Editing an antibody Fv against a Bacillota aldehyde-activating protein

The target, an aldehyde-activating protein from Bacillota: MEIYVNPNCKKIRGSHILEVSCAYCNCFIAKYQKVGESNFVKMYNDRIIEGSIDFSKYHGAIFCPNCSERIATRYITKMDKKEAYRFVPSAFHKKRIIY

The starting binder, with VH and VL each numbered sequentially: VH: EVQLVESGGGLVQPGGSLRLSCATSGYDFNKSSMHWMRQAPGKGLEWVAGIRVITGRTSYADSVKGRFTISVDKSKNTLYLQMNSLRAEDTAVYYCARKGFDDTSGYPKGLDVWGQGTLVTVSS VL: DIQMTQSPSSLSASVGDRVTITCRASQDVEHLLNWYQQKPGKAPKLLIYYADNLESGVPSRFSGSGSGTDYTLTISSLQPEDFATYYCQQEFSTVWTFGAGTKVEIK

Structure prediction before any mutation:
């Protein structure tokens, strides 16, 4: 499985790291900088560290590269025009990574 | 070159059965989602069923659920549609298509390769 | 199921005209909206995927736009080879649906 470092990623102080995987086949999707303890329902492109998907390239949605199941849909935030992905409920697993 | 070739269409009486095949070549069959569409004479496109090849997960249009079964044989790179309890309204050209991927990113995209179709006629 | 309403059902236009075809979904499809072209006797051809991505090999006169429930296919300067029926299709739901189609004819 090829891993793509995300050149759009901005380092966020005080974040914790989540590993996101496909709920259907457990394929790794992304390593993400999560800020705060709120519900994890979306991720911003510029907070994705790396993934099995090249997040530097524009997509309409995130599909699992192994089983093709839809993981998230893409949208642009209104205020600051940031690229974000809203998760399909129950399509993913998350795991907090402890260094 | 990616190729999809449908076969198995024909004339069948209402209540009968047919099995359609879609032979694939020129790409990694396991890295795809495969779909059947149909088009009744003079009408628009209708999605019928889909399957995620790796996991075997399926989905069906309400109009065919319980009567049609989509399946794959990974060893033969072949997609199937088993059609049972056929009705006159199932008369259509049936297309197989793959949900392709962007060559630059590797992400799935829309239905980028289609077969030429096979005609199913259900007539009493 | 998500219903897809295409407008118009048919249109006549001259070569060089700007053509706009709309597709409205019965609920937000979050950009998971594709456009296909079909010529008589031929299989459909993918034009636009995920609202605004142009498929490889498709002329740049084709473009897609829209969000939420309302999507548009635009042909900036209609050419003789663009005579076809155009379909939108959503893949937001696990049950996919097509619009009824828009037939484009030369005047």
């Amino acid at each position: 499985m090829e891993i793509y470092v995300n050149p759009n990623c901005k380092k966020i102080r005080g974040s914790h790291i989540l590993e996101v995987s496909c709920a259907y086949c457990n394929c790794f999707i992304a390593k993400y900088q999560k800020v705060g303890e709120s519900n994890f329902v979306k991720m911003y492109n510029d907070r994705i560290i790396e993934g099995s998907i090249d997040f530097s390239k524009y997509h309409g949605a995130i599909f699992c590269p192994n089983c093709s199941e839809r993981i998230a849909t893409r949208y642009i935030t209104k205020m600051d025009k940031k690229e974000a992905y809203r998760f399909v409920p129950s399509a993913f697993h998350k795991k907090r990574i402890i260094y | 070159e990616v190729q999809l070739v449908e076969s198995g269409g024909g004339l069948v009486q209402p209540g009968g059965s047919l099995r359609l095949s879609c032979a694939t070549s020129g790409y990694d069959f396991n890295k795809s989602s495969m779909h059947w569409m149909r088009q009744a004479p003079g009408k628009g496109l209708e999605w019928v069923a889909g399957i995620r090849v790796i996991t075997g997960r399926t989905s069906y249009a309400d109009s065919v659920k319980g009567r049609f079964t989509i399946s794959v044989d990974k060893s033969k790179n072949t997609l199937y549609l088993q059609m049972n309890s056929l009705r006159a309204e199932d008369t259509a050209v049936y297309y197989c298509a793959r949900k392709g991927f962007d060559d630059t990113s590797g992400y799935p995209k829309g239905l980028d390769v289609w077969g030429q179709g096979t005609l199913v006629t259900v007539s009493s | 199921d998500i219903q897809m309403t295409q407008s118009p059902s048919s249109l006549s236009a001259s070569v060089g005209d700007r053509v706009t075809i709309t597709c409205r979904a019965s609920q937000d499809v979050e950009h998971l909206l594709n456009w296909y072209q079909q010529k008589p006797g031929k299989a459909p051809k993918l034009l636009i995927y995920y609202a605004d991505n142009l498929e490889s090999g498709v002329p740049s006169r084709f473009s897609g736009s829209g969000s939420g429930t309302d999507y548009t296919l635009t042909i900036s300067s209609l050419q003789p080879e663009d005579f076809a029926t155009y379909y939108c299709q959503q893949e937001f739901s696990t049950v996919w649906t097509f619009g009824a189609g828009t037939k484009v004819e030369i005047k």

All structures and binding outcomes here are computed, not measured.

VL Tyr50 rests against target Phe63, while VL Asn53 has no steady partner. Do VL p.Tyr50Phe and p.Asn53Asp hurt predicted binding? Yes, badly. The binder cannot be placed reliably, so contacts cannot show whether the missing hydroxyl or the added charge matters.

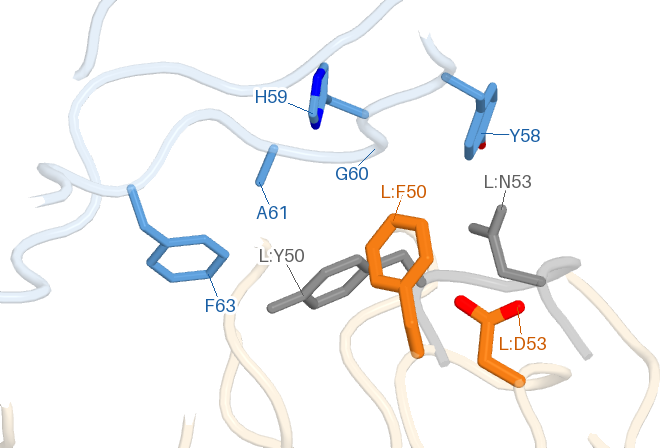
VL p.Tyr50Phe and p.Asn53Asp near target His59 and Phe63, with old side chains gray, new ones orange and target residues blue. The close-ups each come from a single predicted structure, whose polar contacts are dashed; the description keeps to bonds found in a majority of the models.

VH Thr55 grazes target Cys67, and VH Thr104 has no regular contact. Are VH p.Thr55Asp and p.Thr104Ser likely to strengthen binding? No, they probably weaken it greatly. No dependable complex emerges to explain why.

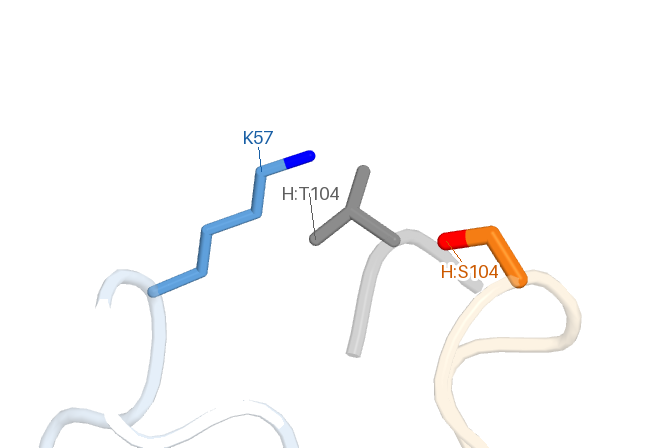
VH p.Thr104Ser with target Lys57.

VH Arg52 and Arg57 both form salt bridges with target Glu69, and the latter also meets target Tyr24. What would you expect from VH p.Arg52Lys and p.Arg57Asn, plus p.Thr104Asp at the idle position? Expect much weaker binding. The pose is uncertain, but lysine and asparagine may be poor substitutes for arginines gripping a carboxylate.

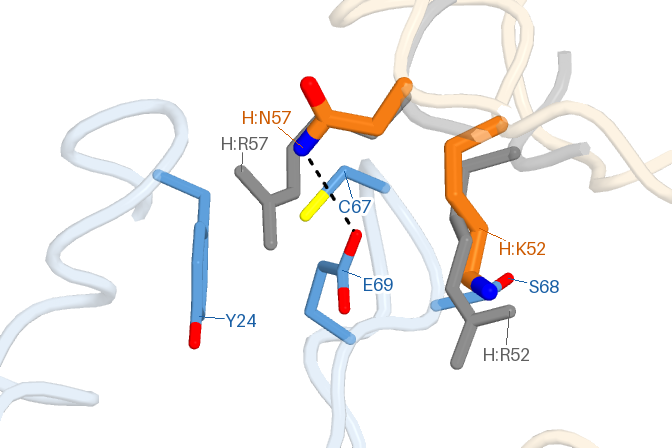
VH p.Arg52Lys and p.Arg57Asn beside target Tyr24 and Glu69.

VH Gly106 makes no lasting contact, and VL His31 only brushes target Arg74. True or false: VH p.Gly106Lys with VL p.His31Phe would boost predicted affinity. True, and this becomes the best design so far. The lysine reaches target Tyr4 and the phenylalanine lies against target Arg74, both plausibly pairing a cation with an aromatic ring. VL Asp52 also gains a salt bridge to target Arg74, and hydrogen bonds link VH Ser105 to target Asp54 and VL Glu91 to target Arg70.

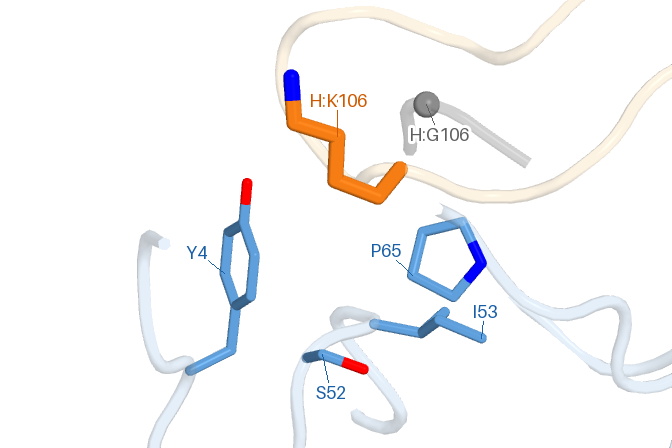
VH p.Gly106Lys near target Tyr4, Ile53 and Pro65.

VH Ser33 skims target Ser68, while VH Ser105 bonds backbone to backbone with target Asp54. What do VH p.Ser33Arg and p.Ser105Arg do to the modelled complex? They weaken it sharply. VH Arg33 presses on target Ser68, but VH Arg105 makes only glancing contacts, without the backbone bond. VH Phe101 and VL Leu32 lose contacts too, suggesting that the added bulk unseats the binder.

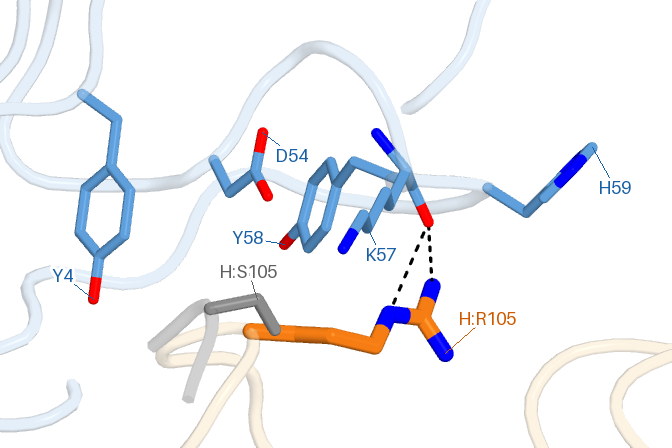
VH p.Ser105Arg near target Asp54, Lys57 and Tyr58.

VH Arg52 pairs with target Glu69, VH Ile54 leans on target Cys67, and VL Asp52 pairs with target Arg74. Should a variant with VH p.Arg52Ala, VH p.Ile54Val and VL p.Asp52Val keep, gain or lose binding? It is likely to lose a great deal. VH Val54 still reaches the cysteine, but both salt bridges vanish, the probable cause, and VL Phe31 leaves target Arg74.

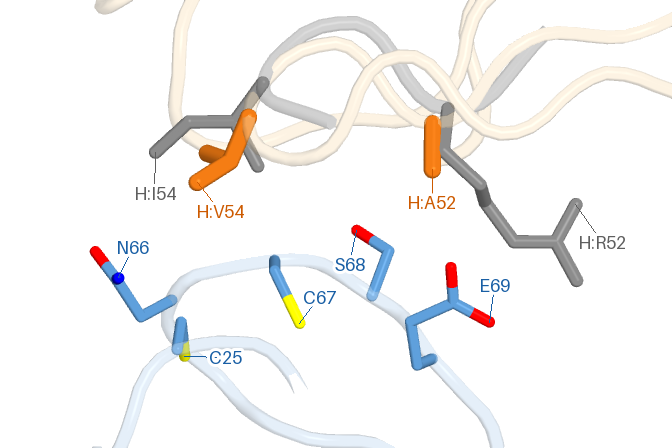
VH p.Arg52Ala and p.Ile54Val by target Cys67 and Glu69.

In the best design so far, VH Thr55 hydrogen-bonds to target Glu69 and VH Lys99 lies against target Phe63. Do VH p.Thr55Val and p.Lys99Gln hurt predicted binding? Yes, they do. The valine nestles against target Tyr24, Cys25 and Cys67 but has no hydroxyl to offer, and the glutamine finds no partner. The VH CDR3 loop also releases target Tyr4 and Asp54, perhaps outweighing the new hydrophobic contact.

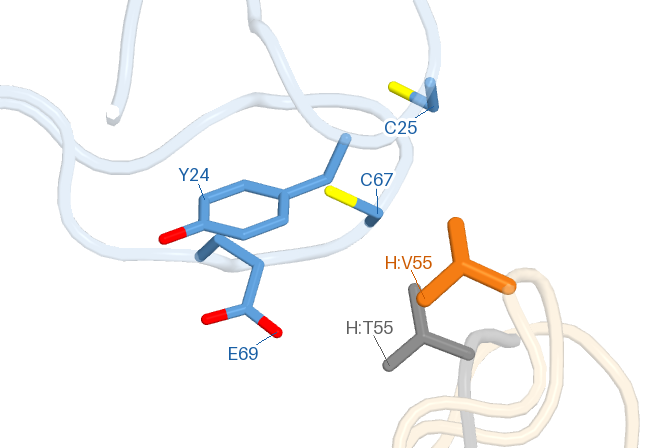
VH p.Thr55Val among target Tyr24, Cys25, Cys67 and Glu69.

VH Ser105 has its backbone bond to target Asp54, while framework residue VL Tyr49 has no steady target contact. Are VH p.Ser105Ala and VL p.Tyr49Pro likely to strengthen binding? No, they are probably neutral, and neither is kept. Neither new residue engages the target, but fresh contacts from other binder residues to target Lys57, Tyr58 and His59 may offset the lost bond.

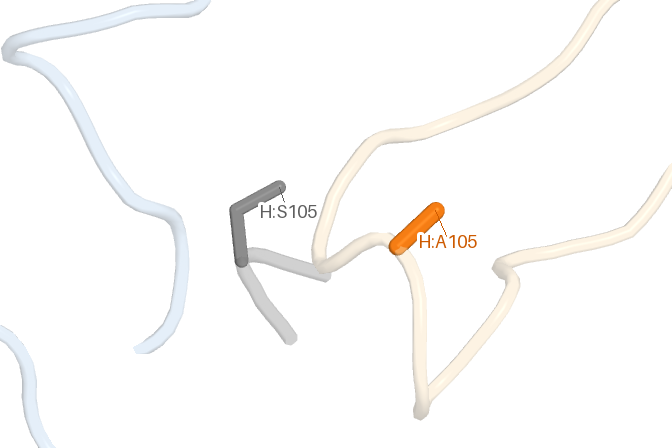
VH p.Ser105Ala, with the old binder laid onto the new pose and no target residue close enough to draw.

VH Ile54 touches target Cys67, and VL Glu91 has a backbone hydrogen bond with target Arg70. What would you expect from VH p.Ile54Val with VL p.Glu91Trp? Expect far weaker binding. No trustworthy pose results, though a bulky ring replacing an acid near an arginine is a plausible culprit.

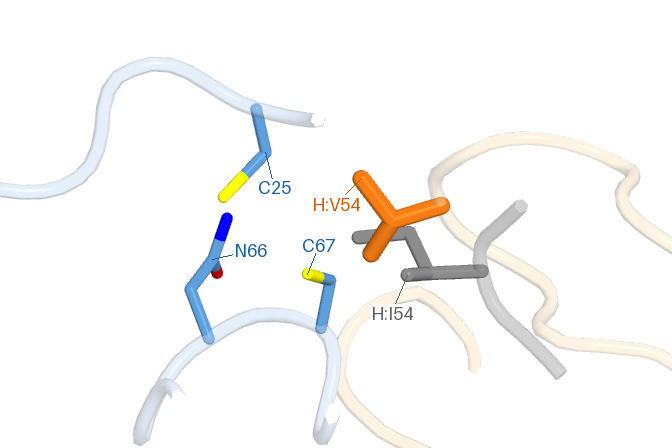
VH p.Ile54Val near target Cys25, Asn66 and Cys67.

VH Ser33 sits lightly by target Ser68, and VL Glu91 still holds target Arg70. True or false: VH p.Ser33Gly with VL p.Glu91Gln would boost predicted affinity. False; it falls steeply, and the binder's placement is again uncertain. Both replacements of VL Glu91 remove its charge, which may matter, although neither comes alone.

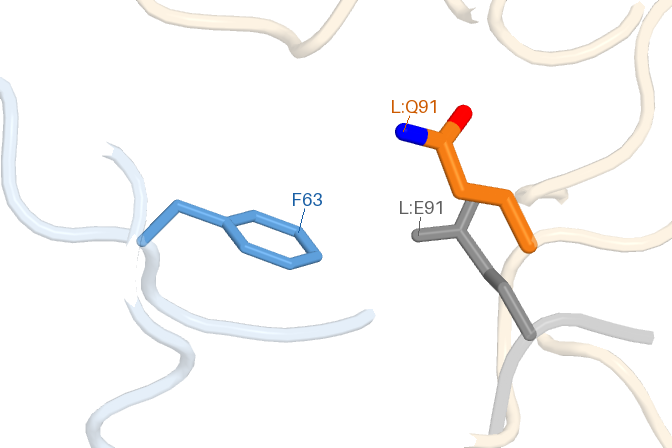
VL p.Glu91Gln with target Phe63.

VH Ser33, Ile54 and Ser105 meet target Ser68, Cys67 and Asp54, respectively. What do VH p.Ser33Ala, p.Ile54Leu and p.Ser105Thr do to the modelled complex? They strengthen it greatly, and all are carried forward. The alanine's contact stays faint, the leucine extends to target Asn66, and the threonine keeps the backbone bond while fitting against target Asp54. VH Tyr107 now bonds to that aspartate's backbone too. Modest changes in shape seem to tighten the fit, though the credit cannot be divided.

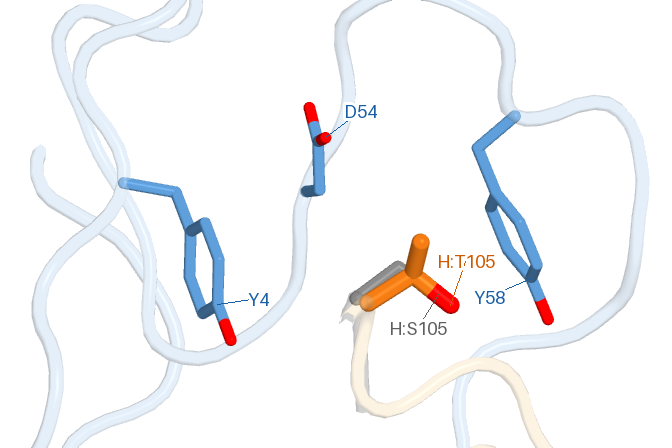
VH p.Ser105Thr near target Tyr4, Asp54 and Tyr58.

VL Glu30 hydrogen-bonds to target Thr73, and VL Phe92 has a backbone bond with target Arg70. Should VL p.Glu30Leu with p.Phe92Glu keep, gain or lose binding? A large loss is likely. The new glutamate adds a salt bridge to target Arg70, but the leucine can only rest against target Thr73. VL Leu32 leaves that arginine and VH Tyr107 leaves target Asp54, so the new ion pair apparently cannot repay the disruption.

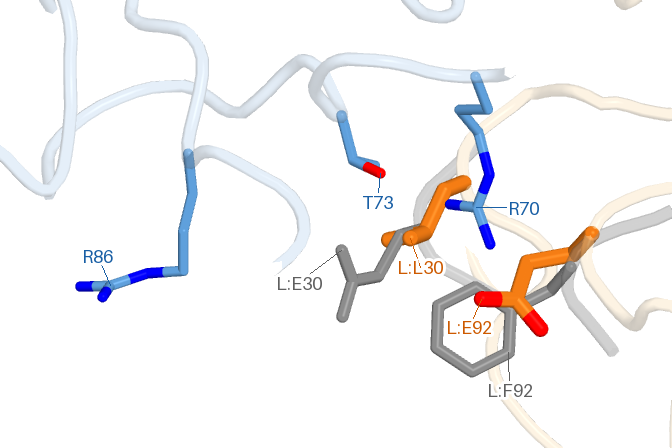
VL p.Glu30Leu and p.Phe92Glu with target Arg70, Thr73 and Arg86.

VH Asn30 brushes target Asn66, VH Lys99 contacts target Phe63, and VH Tyr107 engages target Asp54 and Lys57. Do VH p.Asn30His, p.Lys99Arg and p.Tyr107Pro hurt predicted binding? Yes, severely. The histidine loses touch, the arginine stays on target Phe63, and the proline shifts to target Ile53 and Tyr58. Lacking both a hydroxyl and a backbone NH, proline cannot donate a hydrogen bond, which may explain the drop.

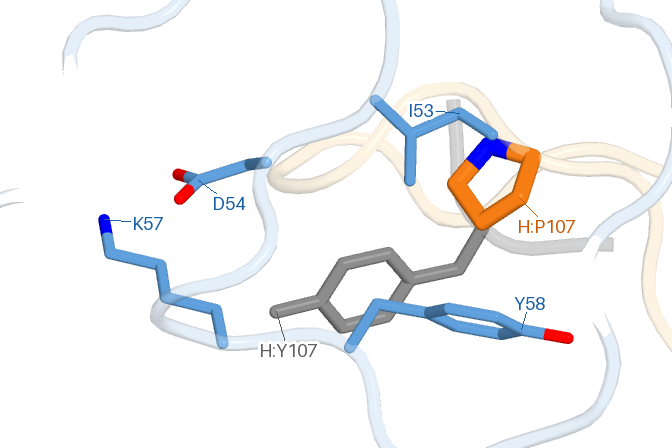
VH p.Tyr107Pro near target Ile53, Asp54, Lys57 and Tyr58.

VH Phe101 covers target Phe63, Cys64, Pro65 and Ser68, while VH Lys106 lies along target Ile53 and Pro65. Are VH p.Phe101Met and p.Lys106Gly likely to strengthen binding? No, they probably weaken it a lot. Methionine retains only target Pro65, and glycine scarcely reaches target Ile53. This patch seems to need a broad ring and a long side chain to bury it.

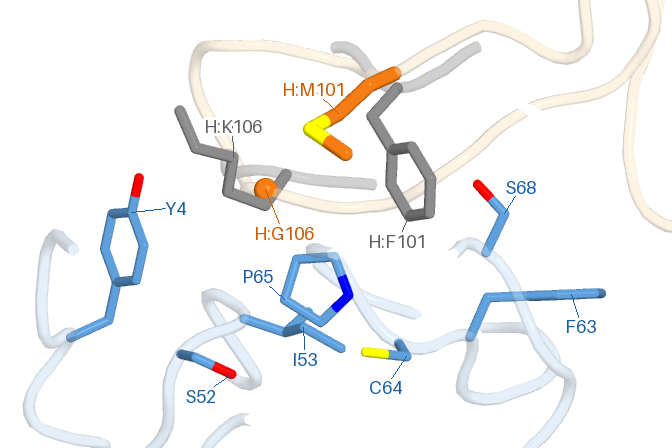
VH p.Phe101Met and p.Lys106Gly around target Ile53, Phe63 and Pro65.

VH Arg52 contacts target Ser68 and pairs with target Glu69, while VL Phe31 spans target Arg74 and Ile76. What would you expect from VH p.Arg52Leu with VL p.Phe31Leu? Expect much weaker binding. VH Leu52 keeps both neighbours without the salt bridge, and VL Leu31 just grazes target Arg74, which also loses its bridge to VL Asp52. Aliphatic bulk appears to be no substitute for charge or an aromatic face here.

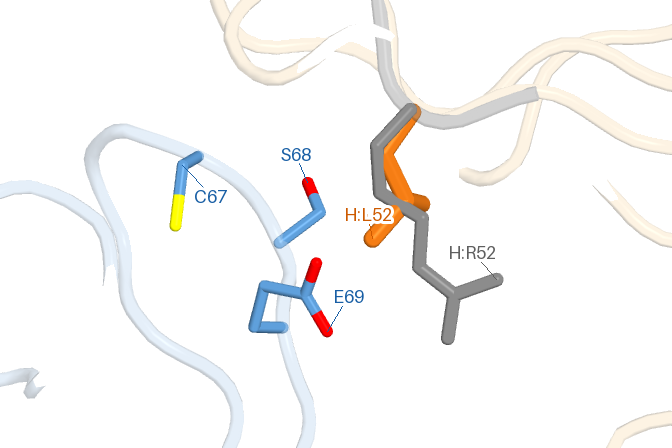
VH p.Arg52Leu beside target Cys67, Ser68 and Glu69.

VH Thr104 has a backbone hydrogen bond with target Tyr4, and VH Pro108 sits against target Phe63. True or false: VH p.Thr104Gln with p.Pro108Ala would boost predicted affinity. True, and both edits are kept. Their own contacts persist, but VH Tyr107 trades its bond to target Asp54 for one to target Tyr85, and VL Tyr50 gains a backbone bond with target Arg74. Removing the proline may let the loop settle differently.

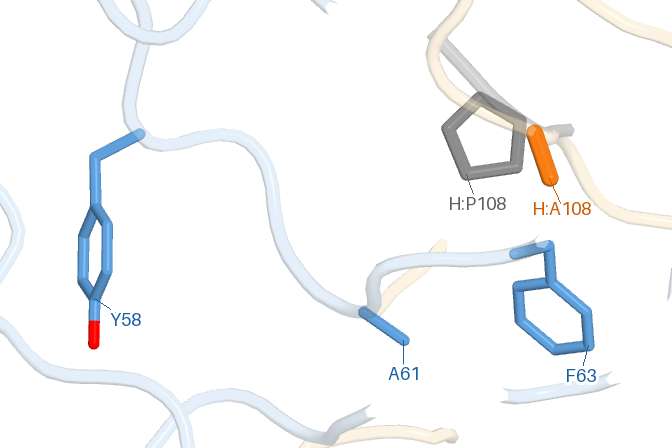
VH p.Pro108Ala near target Tyr58, Ala61 and Phe63.

This last design is the best overall, predicted to bind far better than the start: VH: EVQLVESGGGLVQPGGSLRLSCATSGYDFNKSAMHWMRQAPGKGLEWVAGIRVLTGRTSYADSVKGRFTISVDKSKNTLYLQMNSLRAEDTAVYYCARKGFDDQTKYAKGLDVWGQGTLVTVSS VL: DIQMTQSPSSLSASVGDRVTITCRASQDVEFLLNWYQQKPGKAPKLLIYYADNLESGVPSRFSGSGSGTDYTLTISSLQPEDFATYYCQQEFSTVWTFGAGTKVEIK

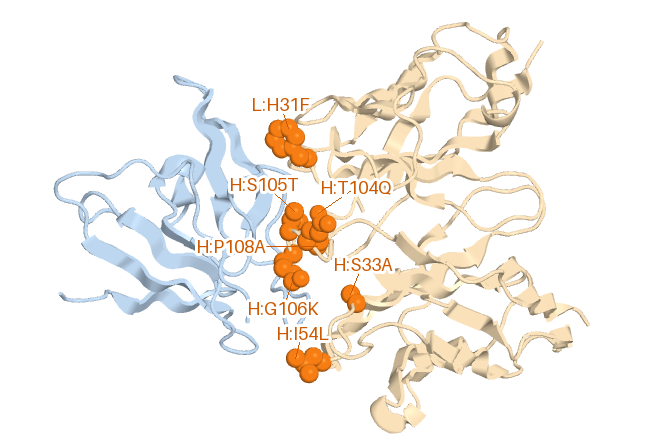
The final complex, with the target pale blue, the binder pale orange and side chains that differ from the start as orange spheres.

The predictions favor complementary charges: VH Arg52 and Arg57 at target Glu69, VL Asp52 at target Arg74, and VL Glu30 at target Thr73 and Arg86, with VL Glu91 retained by target Arg70. They favor aromatic rings at VH 101 and VL 50 around target Phe63, at VL 31 against target Arg74, and at VH 107, where tyrosine also bonds to target Lys57 and Tyr85. Leucine at VH 54 suits target Asn66 and Cys67, threonine at VH 105 suits target Asp54, and lysines at VH 99 and 106 suit target Phe63 and Tyr4. The best design also has alanine at VH 33 and 108 and glutamine at VH 104.

Since edits always come in groups, these preferences are inferences. The models argue against removing salt bridges, giving up contacting rings, swapping hydrogen-bonding side chains for hydrophobic ones, and crowding VH 33 and 105 with arginine.